Minibinder variants against an alphaproteobacterial nitrogen fixation protein

The target is a nitrogen fixation protein from Alphaproteobacteria.

Target sequence: MMLIGVTSQNFKTITKHAAKTRRFIIYSVDANEQIEETKRLDLPIEESLKEYDRKAIHPIYAVDVLLTGSCGDKFKKRLKRFDVDVVETDEADPLHAIKAYRADMASQTH

Starting binder sequence: SLSKRERLRNKRKALIALGEMIEKGYVYTSSKTKGKSLAELEEENRRRMASVEKEEKENAAEEAKQNQ

Structure prediction before any mutation:
């Protein structure tokens, strides 16, 4: 089972600009590629994703993959240290983005 | 590049942070399928932490074999 988070300030579409994002939708993907929304994070402003949040372990770091609109390379590298793969997407719909990500990952293996 | 031991430790810390947000009431479920209680959210997080702890034990055993 894989946990995939998406940045979503409106809880409907993926946030195009990830700066100061504090709302997330978390999905699970099972071995049969069944996608289920499991939880939502509606965090206080002080828990937004900031480039200076080096001391605090952010709760979104508990996922395996984070899908978002544009983000900086430093942010991607920081989350990789927590074993979180950050993937930029131009898809607005979370389920479409998750399916595209899973299809892309499948094409990278034999 | 971080060792597998360091990556697992970091994941455990992230799950502790998530547990804190669950306890504070900043985490909830969608009403689409089934609402989950606070206790159910905490139990899911505890199961995930137990899985990471199991992986930490397996990794330590594997590292011990490689050092023989």
């Amino acid at each position: 089972m894989m946990l995939i988070g998406v940045t979503s300030q409106n809880f409907k579409t993926i946030t195009k600009h990830a700066a100061k994002t504090r709302r997330f939708i978390i999905y699970s993907v099972d071995a049969n590629e069944q996608i289920e929304e499991t939880k939502r994070l509606d965090l206080p402003i002080e828990e937004s994703l900031k480039e200076y949040d080096r001391k605090a372990i952010h709760p979104i770091y508990a996922v395996d993959v984070l899908l978002t609109g544009s983000c900086g390379d430093k942010f991607k590298k920081r989350l990789k240290r927590f074993d979180v793969d950050v993937v930029e997407t131009d898809e607005a719909d979370p389920l479409h983005a998750i399916k595209a990500y899973r299809a892309d990952m499948a094409s990278q293996t034999h | 590049s971080l060792s597998k031991r360091e990556r697992l430790r970091n994941k455990r810390k992230a799950l502790i942070a998530l547990g804190e947000m669950i306890e504070k009431g900043y985490v909830y479920t969608s009403s689409k399928t089934k609402g989950k209680s606070l206790a159910e959210l905490e139990e899911e997080n505890r199961r995930r932490m137990a899985s990471v702890e199991k992986e930490e034990k397996e990794n330590a055993a594997e590292e011990a074999k490689q050092n023989q």

Every structure and every effect on binding described here is a computational prediction, not a measurement.

Candidate 1 introduces N10I and Y26I into the starting binder, and its predicted affinity is conserved. In the binder's first helix, Ile10 keeps the contact Asn10 has with target Phe82 and also reaches target Ile57. In the loop before the binder's strand, Ile26 loses the tyrosine's contact with target Pro44 but still rests against target Leu43 and keeps the backbone hydrogen bond to target Asp42. A smaller hydrophobic side chain seems acceptable at position 26, at least alongside N10I. The starting binder remains the working design.

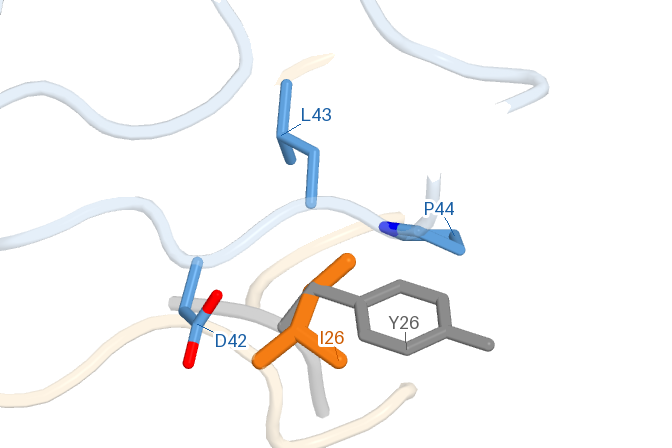
Y26I beside target Asp42, Leu43 and Pro44, with the old side chain in gray, the new one in orange and target residues in blue. Each close-up shows one of several predicted models, with close polar atoms joined by dashes; the text counts only contacts that most of the models share.

Candidate 2, the Y28E mutant, is expected to bind about as well as the working design. Binder Tyr28 pairs its backbone with target Arg40 and lays its side chain against that residue. Glutamate keeps the pairing, gives up the side-chain contact and brings a negative charge near target Asp42. The backbone pairing may be what matters most at this stage. The mutation is not kept.

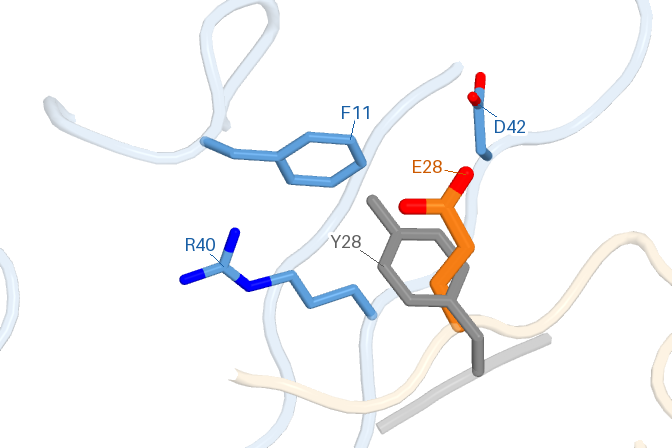
Y28E with target Phe11, Arg40 and Asp42.

In candidate 3, K11V leaves the binder on par with the working design in predicted binding. Binder Lys11, in the first helix, hydrogen bonds to the backbone of target Tyr61 and Val63, whereas valine makes no lasting contact. Small shifts elsewhere, such as binder Leu18 meeting target Lys39, may compensate. Lys11 stays.

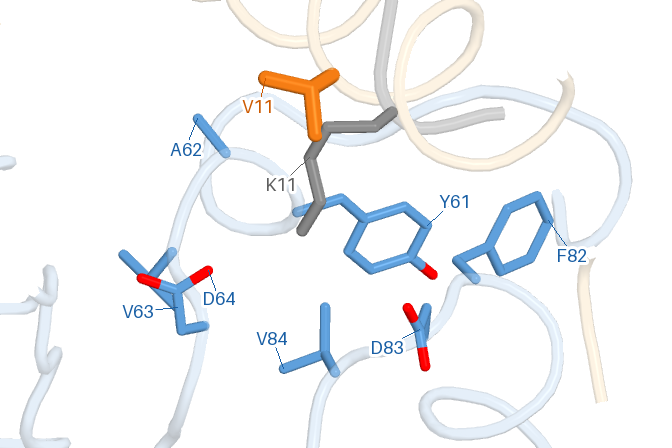
K11V with target Tyr61 to Asp64 and Phe82 to Val84.

If Y26R is introduced, as in candidate 4, binding is predicted to weaken. Arginine keeps the backbone bond to target Asp42 and lies against Asp42 and Pro44, but it no longer touches target Leu43. Both tyrosine and isoleucine reach that leucine, so the lost hydrophobic contact is a likely cause. The working design keeps Tyr26.

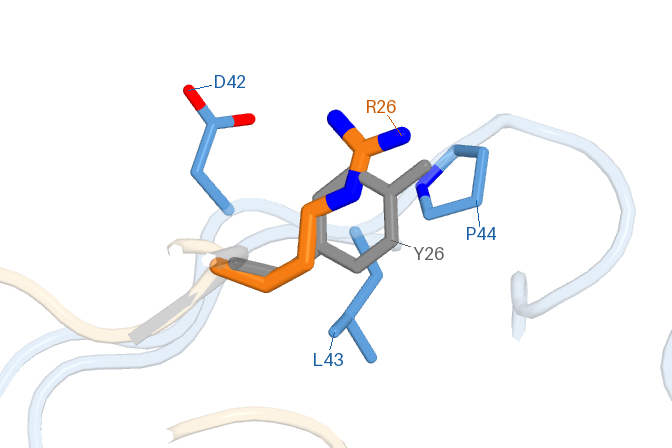
Y26R with target Asp42, Leu43 and Pro44.

Candidate 5 carries S30T, which according to the structural model increases binding. Binder Ser30, in the loop just after the strand, only leans on target Glu37. Threonine hydrogen bonds to Glu37, touches target Arg40, pairs its backbone with target Thr38 and makes further hydrogen bonds to the backbone of target Thr38 and Lys39. Binder Thr29 also gains a bond to the Thr38 backbone. Threonine's branched side chain favors an extended chain, which probably helps the pairing continue along the target's strand. S30T enters the working design.

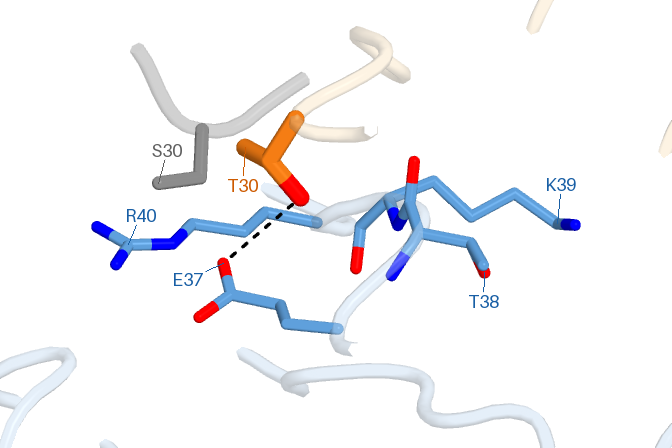
S30T with target Glu37, Thr38, Lys39 and Arg40.

Added on top of S30T in candidate 6, T29S improves the predicted affinity. On the binder's strand, Thr29 hydrogen bonds to the backbone of target Thr38, while serine only grazes target Thr38 and Lys39. Binder Ala17 also parts from target Ile57, and binder Val27 from target Lys39. The contacts do not explain the gain. T29S is carried forward.

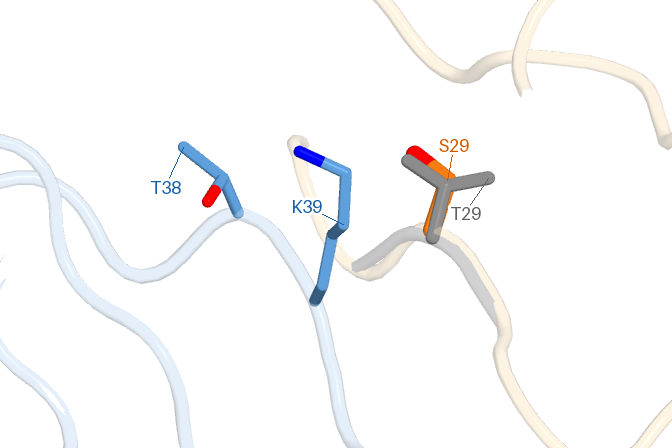
T29S with target Thr38 and Lys39.

Candidate 7, the Y28F mutant, is expected to bind less avidly than the working design. Phenylalanine keeps the backbone pairing and side-chain contact with target Arg40 and adds a contact with target Phe11. Nearby, however, binder Thr30 loses its hydrogen bonds to target Thr38. Removing the hydroxyl may let the ring settle differently and disturb the end of the paired segment. The mutation is dropped.

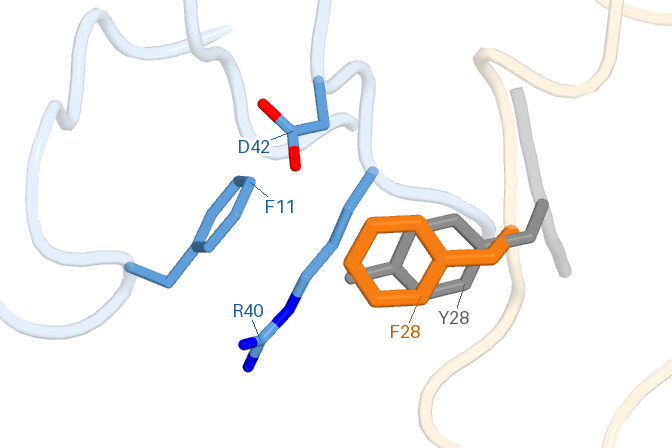
Y28F with target Phe11, Arg40 and Asp42.

In candidate 8, R7E and L41R together make the binder far inferior to the working design in predicted binding. Binder Arg7, in the first helix, forms a salt bridge with target Asp83, and binder Leu41, in the second, sits against target Lys39. The mutant cannot be placed reliably on the target, so its contacts are unknown. Each mutation would set like charges face to face, and either or both could be responsible. Neither is kept.

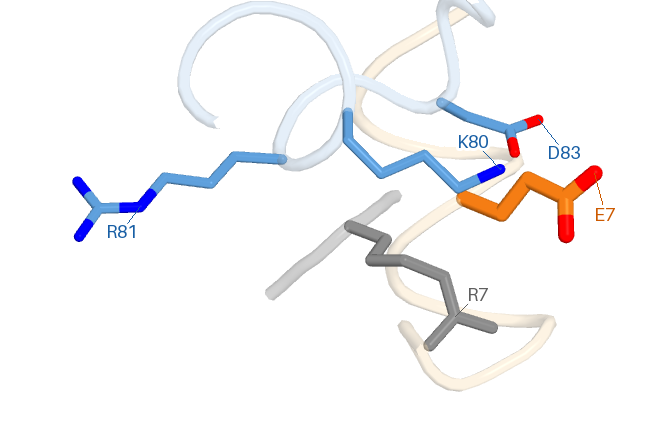
R7E with target Lys80, Arg81 and Asp83.

If the binder takes A14E, as in candidate 9, binding is predicted to weaken greatly. Ala14, in the binder's first helix, fits against target Tyr61 and Ala62. Glutamate keeps those contacts and extends to target Ile57, while binder Asn10 loses its hydrogen bond to the backbone of target Arg81. The likely cost is forcing a larger, charged group into a close and mostly nonpolar patch. Ala14 stays.

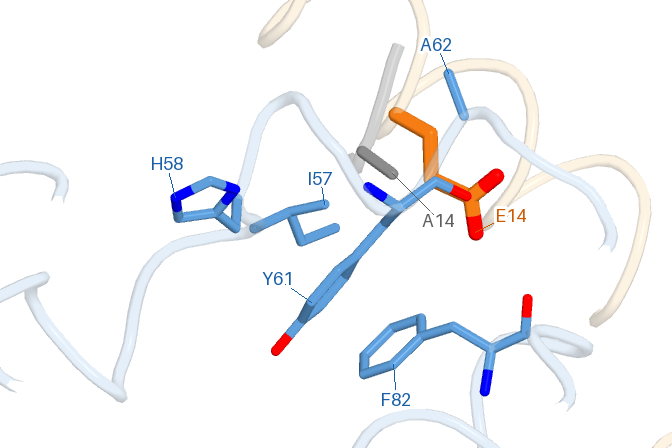
A14E with target Ile57, His58, Tyr61, Ala62 and Phe82.

Candidate 10 carries R48Y, which sharply decreases modelled binding. From the binder's second helix, Arg48 hydrogen bonds to the backbone of target Ala62. Tyrosine instead lies against target Met1 and Leu3, while binder Thr30 loses its bonds to target Thr38 and binder Met21 leaves target Glu47. Candidates 1 and 2 lose the Ala62 bond at no evident cost, so the trouble more probably comes from the bulky ring shifting the binder on the target. The working design is unchanged.

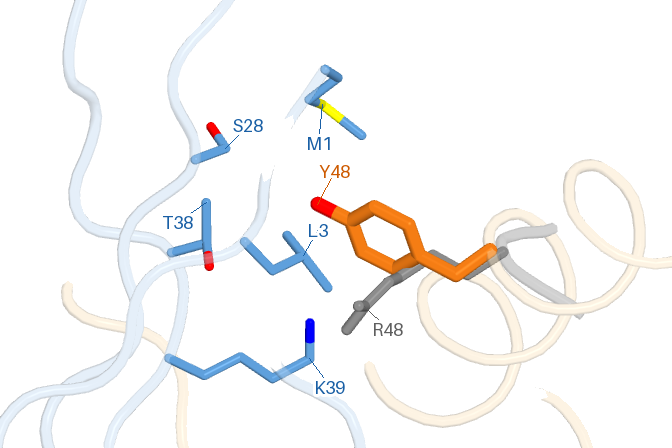
R48Y, with the old binder laid onto the new pose, beside target Met1, Leu3, Ser28, Thr38 and Lys39.

Introduced in candidate 11, Y26K gives a severely compromised predicted affinity. Lysine retains the backbone bond to target Asp42 and the contact with target Pro44 but, like arginine, misses target Leu43. Binder Thr30 also loses a hydrogen bond to the backbone of target Thr38. This supports the inference that position 26 needs a hydrophobic group against Leu43, which a flexible, positively charged side chain supplies poorly. Tyr26 stays.

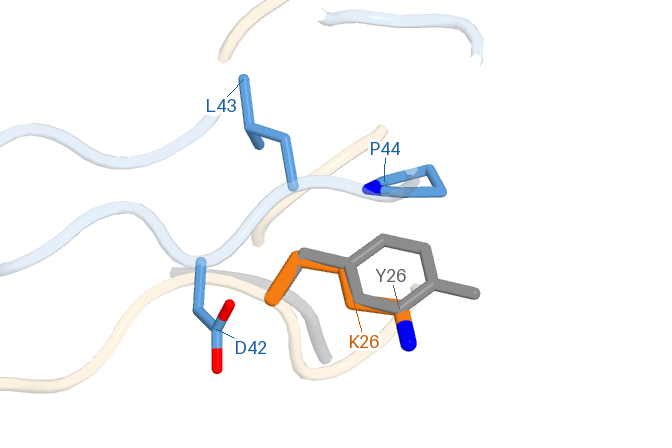
Y26K with target Asp42, Leu43 and Pro44.

Candidate 12, the E44D mutant, is expected to bind less tightly than the working design. At this position in the binder's second helix, glutamate and aspartate both form a salt bridge with target Lys39, so the contacts give no clear reason. The shorter side chain may reach the lysine with poorer geometry. Glu44 is retained.

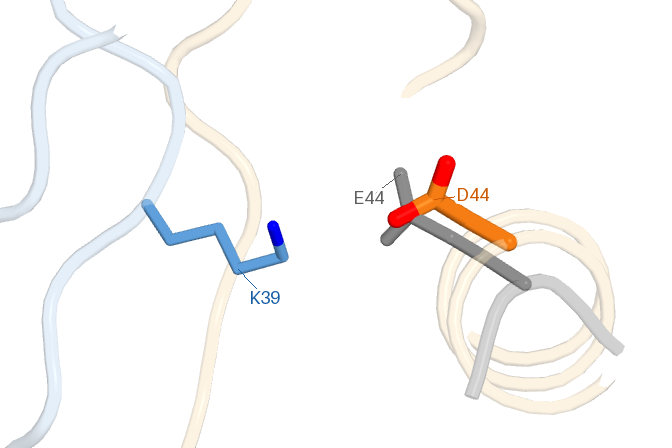
E44D with target Lys39.

In candidate 13, G35P and N59V make the binder superior to the working design in predicted binding. Binder position 35 lies in the loop after the strand and position 59 in the second helix, and neither holds a contact with the target before or after. Elsewhere, binder Lys11 and Leu15 now touch target Ala62, and binder Thr33 settles against target Glu36. Proline may stiffen the loop in a useful shape, but the effects of the two mutations cannot be separated. Both join the working design.

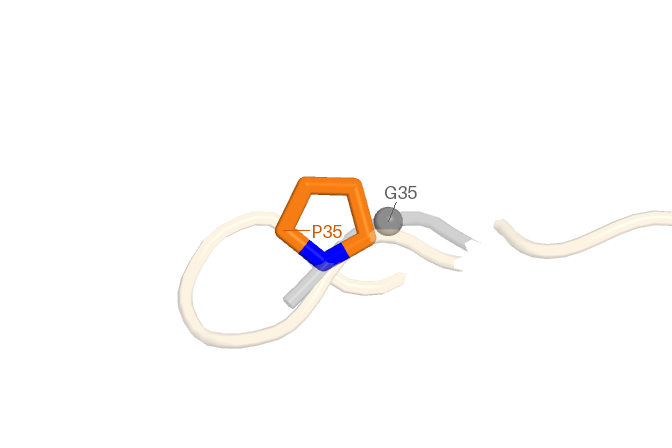
G35P, with no target residue close enough to be drawn.

If S31Y and K32R are introduced, as in candidate 14, binding is predicted to fall steeply. In the binder's loop, Ser31 hydrogen bonds to target Glu36 and pairs its backbone with target Thr38, whereas tyrosine merely rests against them. Binder Thr33 also loses a hydrogen bond and its packing with Glu36, and binder Tyr28 loses its side-chain contact with target Arg40. Binder residue 32 only brushes Glu36 as either lysine or arginine, which makes S31Y the likelier cause, although it is not tested alone. Both are dropped.

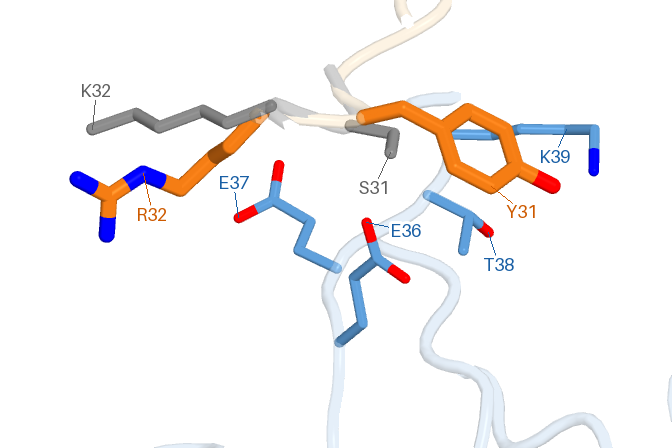
S31Y and K32R with target Glu36, Glu37, Thr38 and Lys39.

Candidate 15 puts Y28F into the present working design, where according to the structural model it decreases binding. The backbone pairing with target Arg40 holds, but the ring now contacts target Asp42 in place of Arg40. Binder Thr30 keeps its bonds this time, so their loss in candidate 7 cannot be the whole explanation. In both cases the ring's contacts change, suggesting that the hydroxyl helps position it. Tyr28 stays.

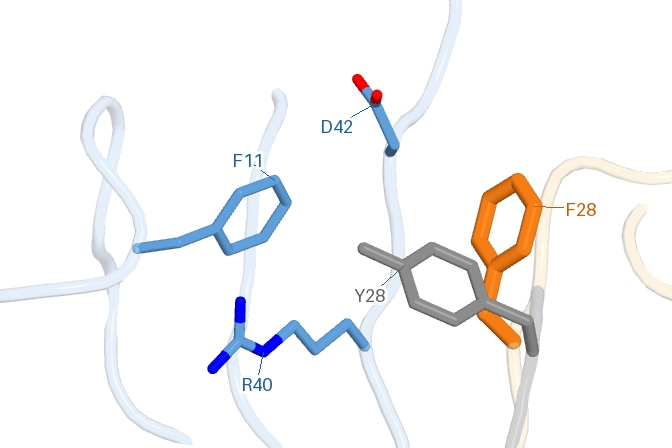
Y28F beside target Phe11, Arg40 and Asp42.

Introduced together in candidate 16, K11N and K32H give a much lower predicted affinity. In the working design, Lys11 hydrogen bonds to the backbone of target Tyr61, Val63 and Phe82 and touches target Ala62. The shorter asparagine keeps none of this, and binder Asn10, Leu15 and Met21 lose contacts along the same helix. Binder His32, like the lysine it replaces, hardly meets target Glu36. The contacts point to K11N, but K11V is tolerated in the starting binder, so Lys11 may matter more in this later design, asparagine may suit the helix poorly, or K32H may contribute. Neither mutation is kept.

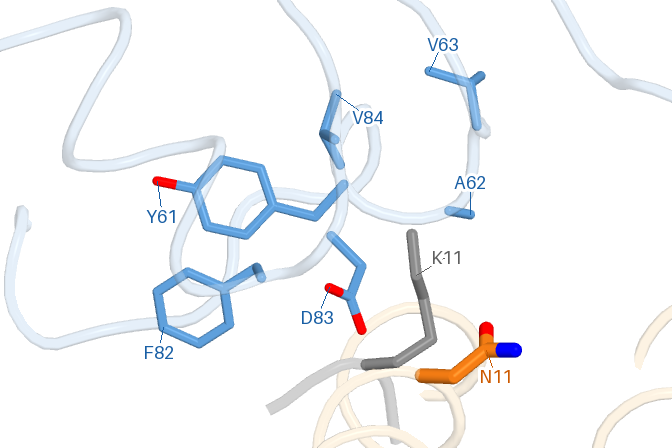
K11N with target Tyr61 to Val63 and Phe82 to Val84.

Candidate 17, the M21I mutant, is expected to bind far less avidly than the working design. Met21, in the binder's first helix, reaches target Leu43, Glu47 and Pro59. Isoleucine keeps Leu43 and Pro59 but trades Glu47 for target Leu41. Since both side chains are hydrophobic, shape is the probable issue: a long, flexible methionine can fit where a residue branched near the backbone cannot. Met21 stays.

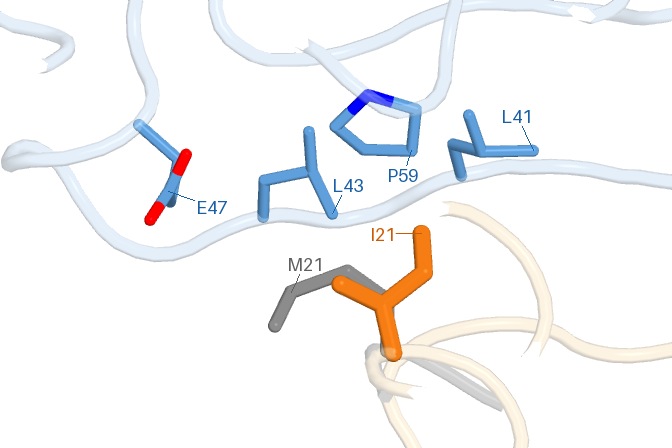
M21I with target Leu41, Leu43, Glu47 and Pro59.

The best design overall is candidate 13, which carries T29S, S30T, G35P and N59V. It is predicted to bind far better than the starting binder, and its interface is modelled with confidence.

Final binder sequence: SLSKRERLRNKRKALIALGEMIEKGYVYSTSKTKPKSLAELEEENRRRMASVEKEEKEVAAEEAKQNQ

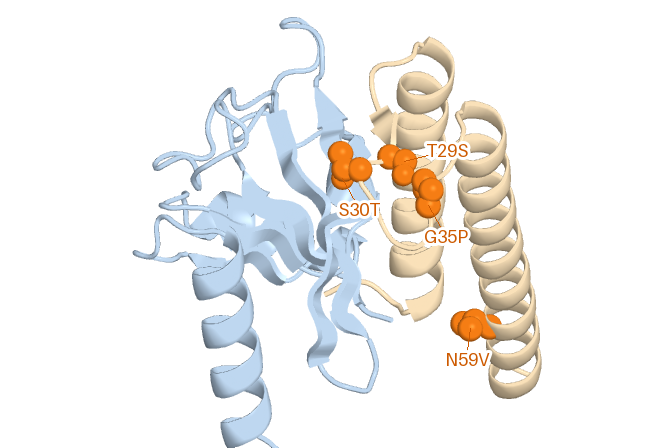
The whole final complex, with the target in pale blue, the binder in pale orange and the side chains that differ from the start as orange spheres.

The predictions favor a binder whose strand and flanking loops hydrogen bond along the target's strand from Glu36 to Asp42. In the binder, this stretch does best with a hydrophobic residue at 26 that reaches target Leu43, tyrosine over phenylalanine at 28, and the small hydroxyl-bearing Ser29, Thr30 and Ser31. Away from the contact surface, binder Pro35 and Val59 are favored as a pair.

They also favor a first helix that fits closely over target Leu43, Pro59, Tyr61 and Ala62, with a small alanine at binder position 14 and an unbranched methionine at 21. Around that patch, the best design uses long charged side chains: binder Arg7 meets target Asp83, binder Glu44 meets target Lys39, and binder Lys11 and Arg48 reach the target's backbone. The predictions argue against a positive charge at binder position 26, glutamate at 14, isoleucine at 21, a shorter acid at 44 and tyrosine at 48. They also disfavor the pairs R7E with L41R, S31Y with K32R, and K11N with K32H.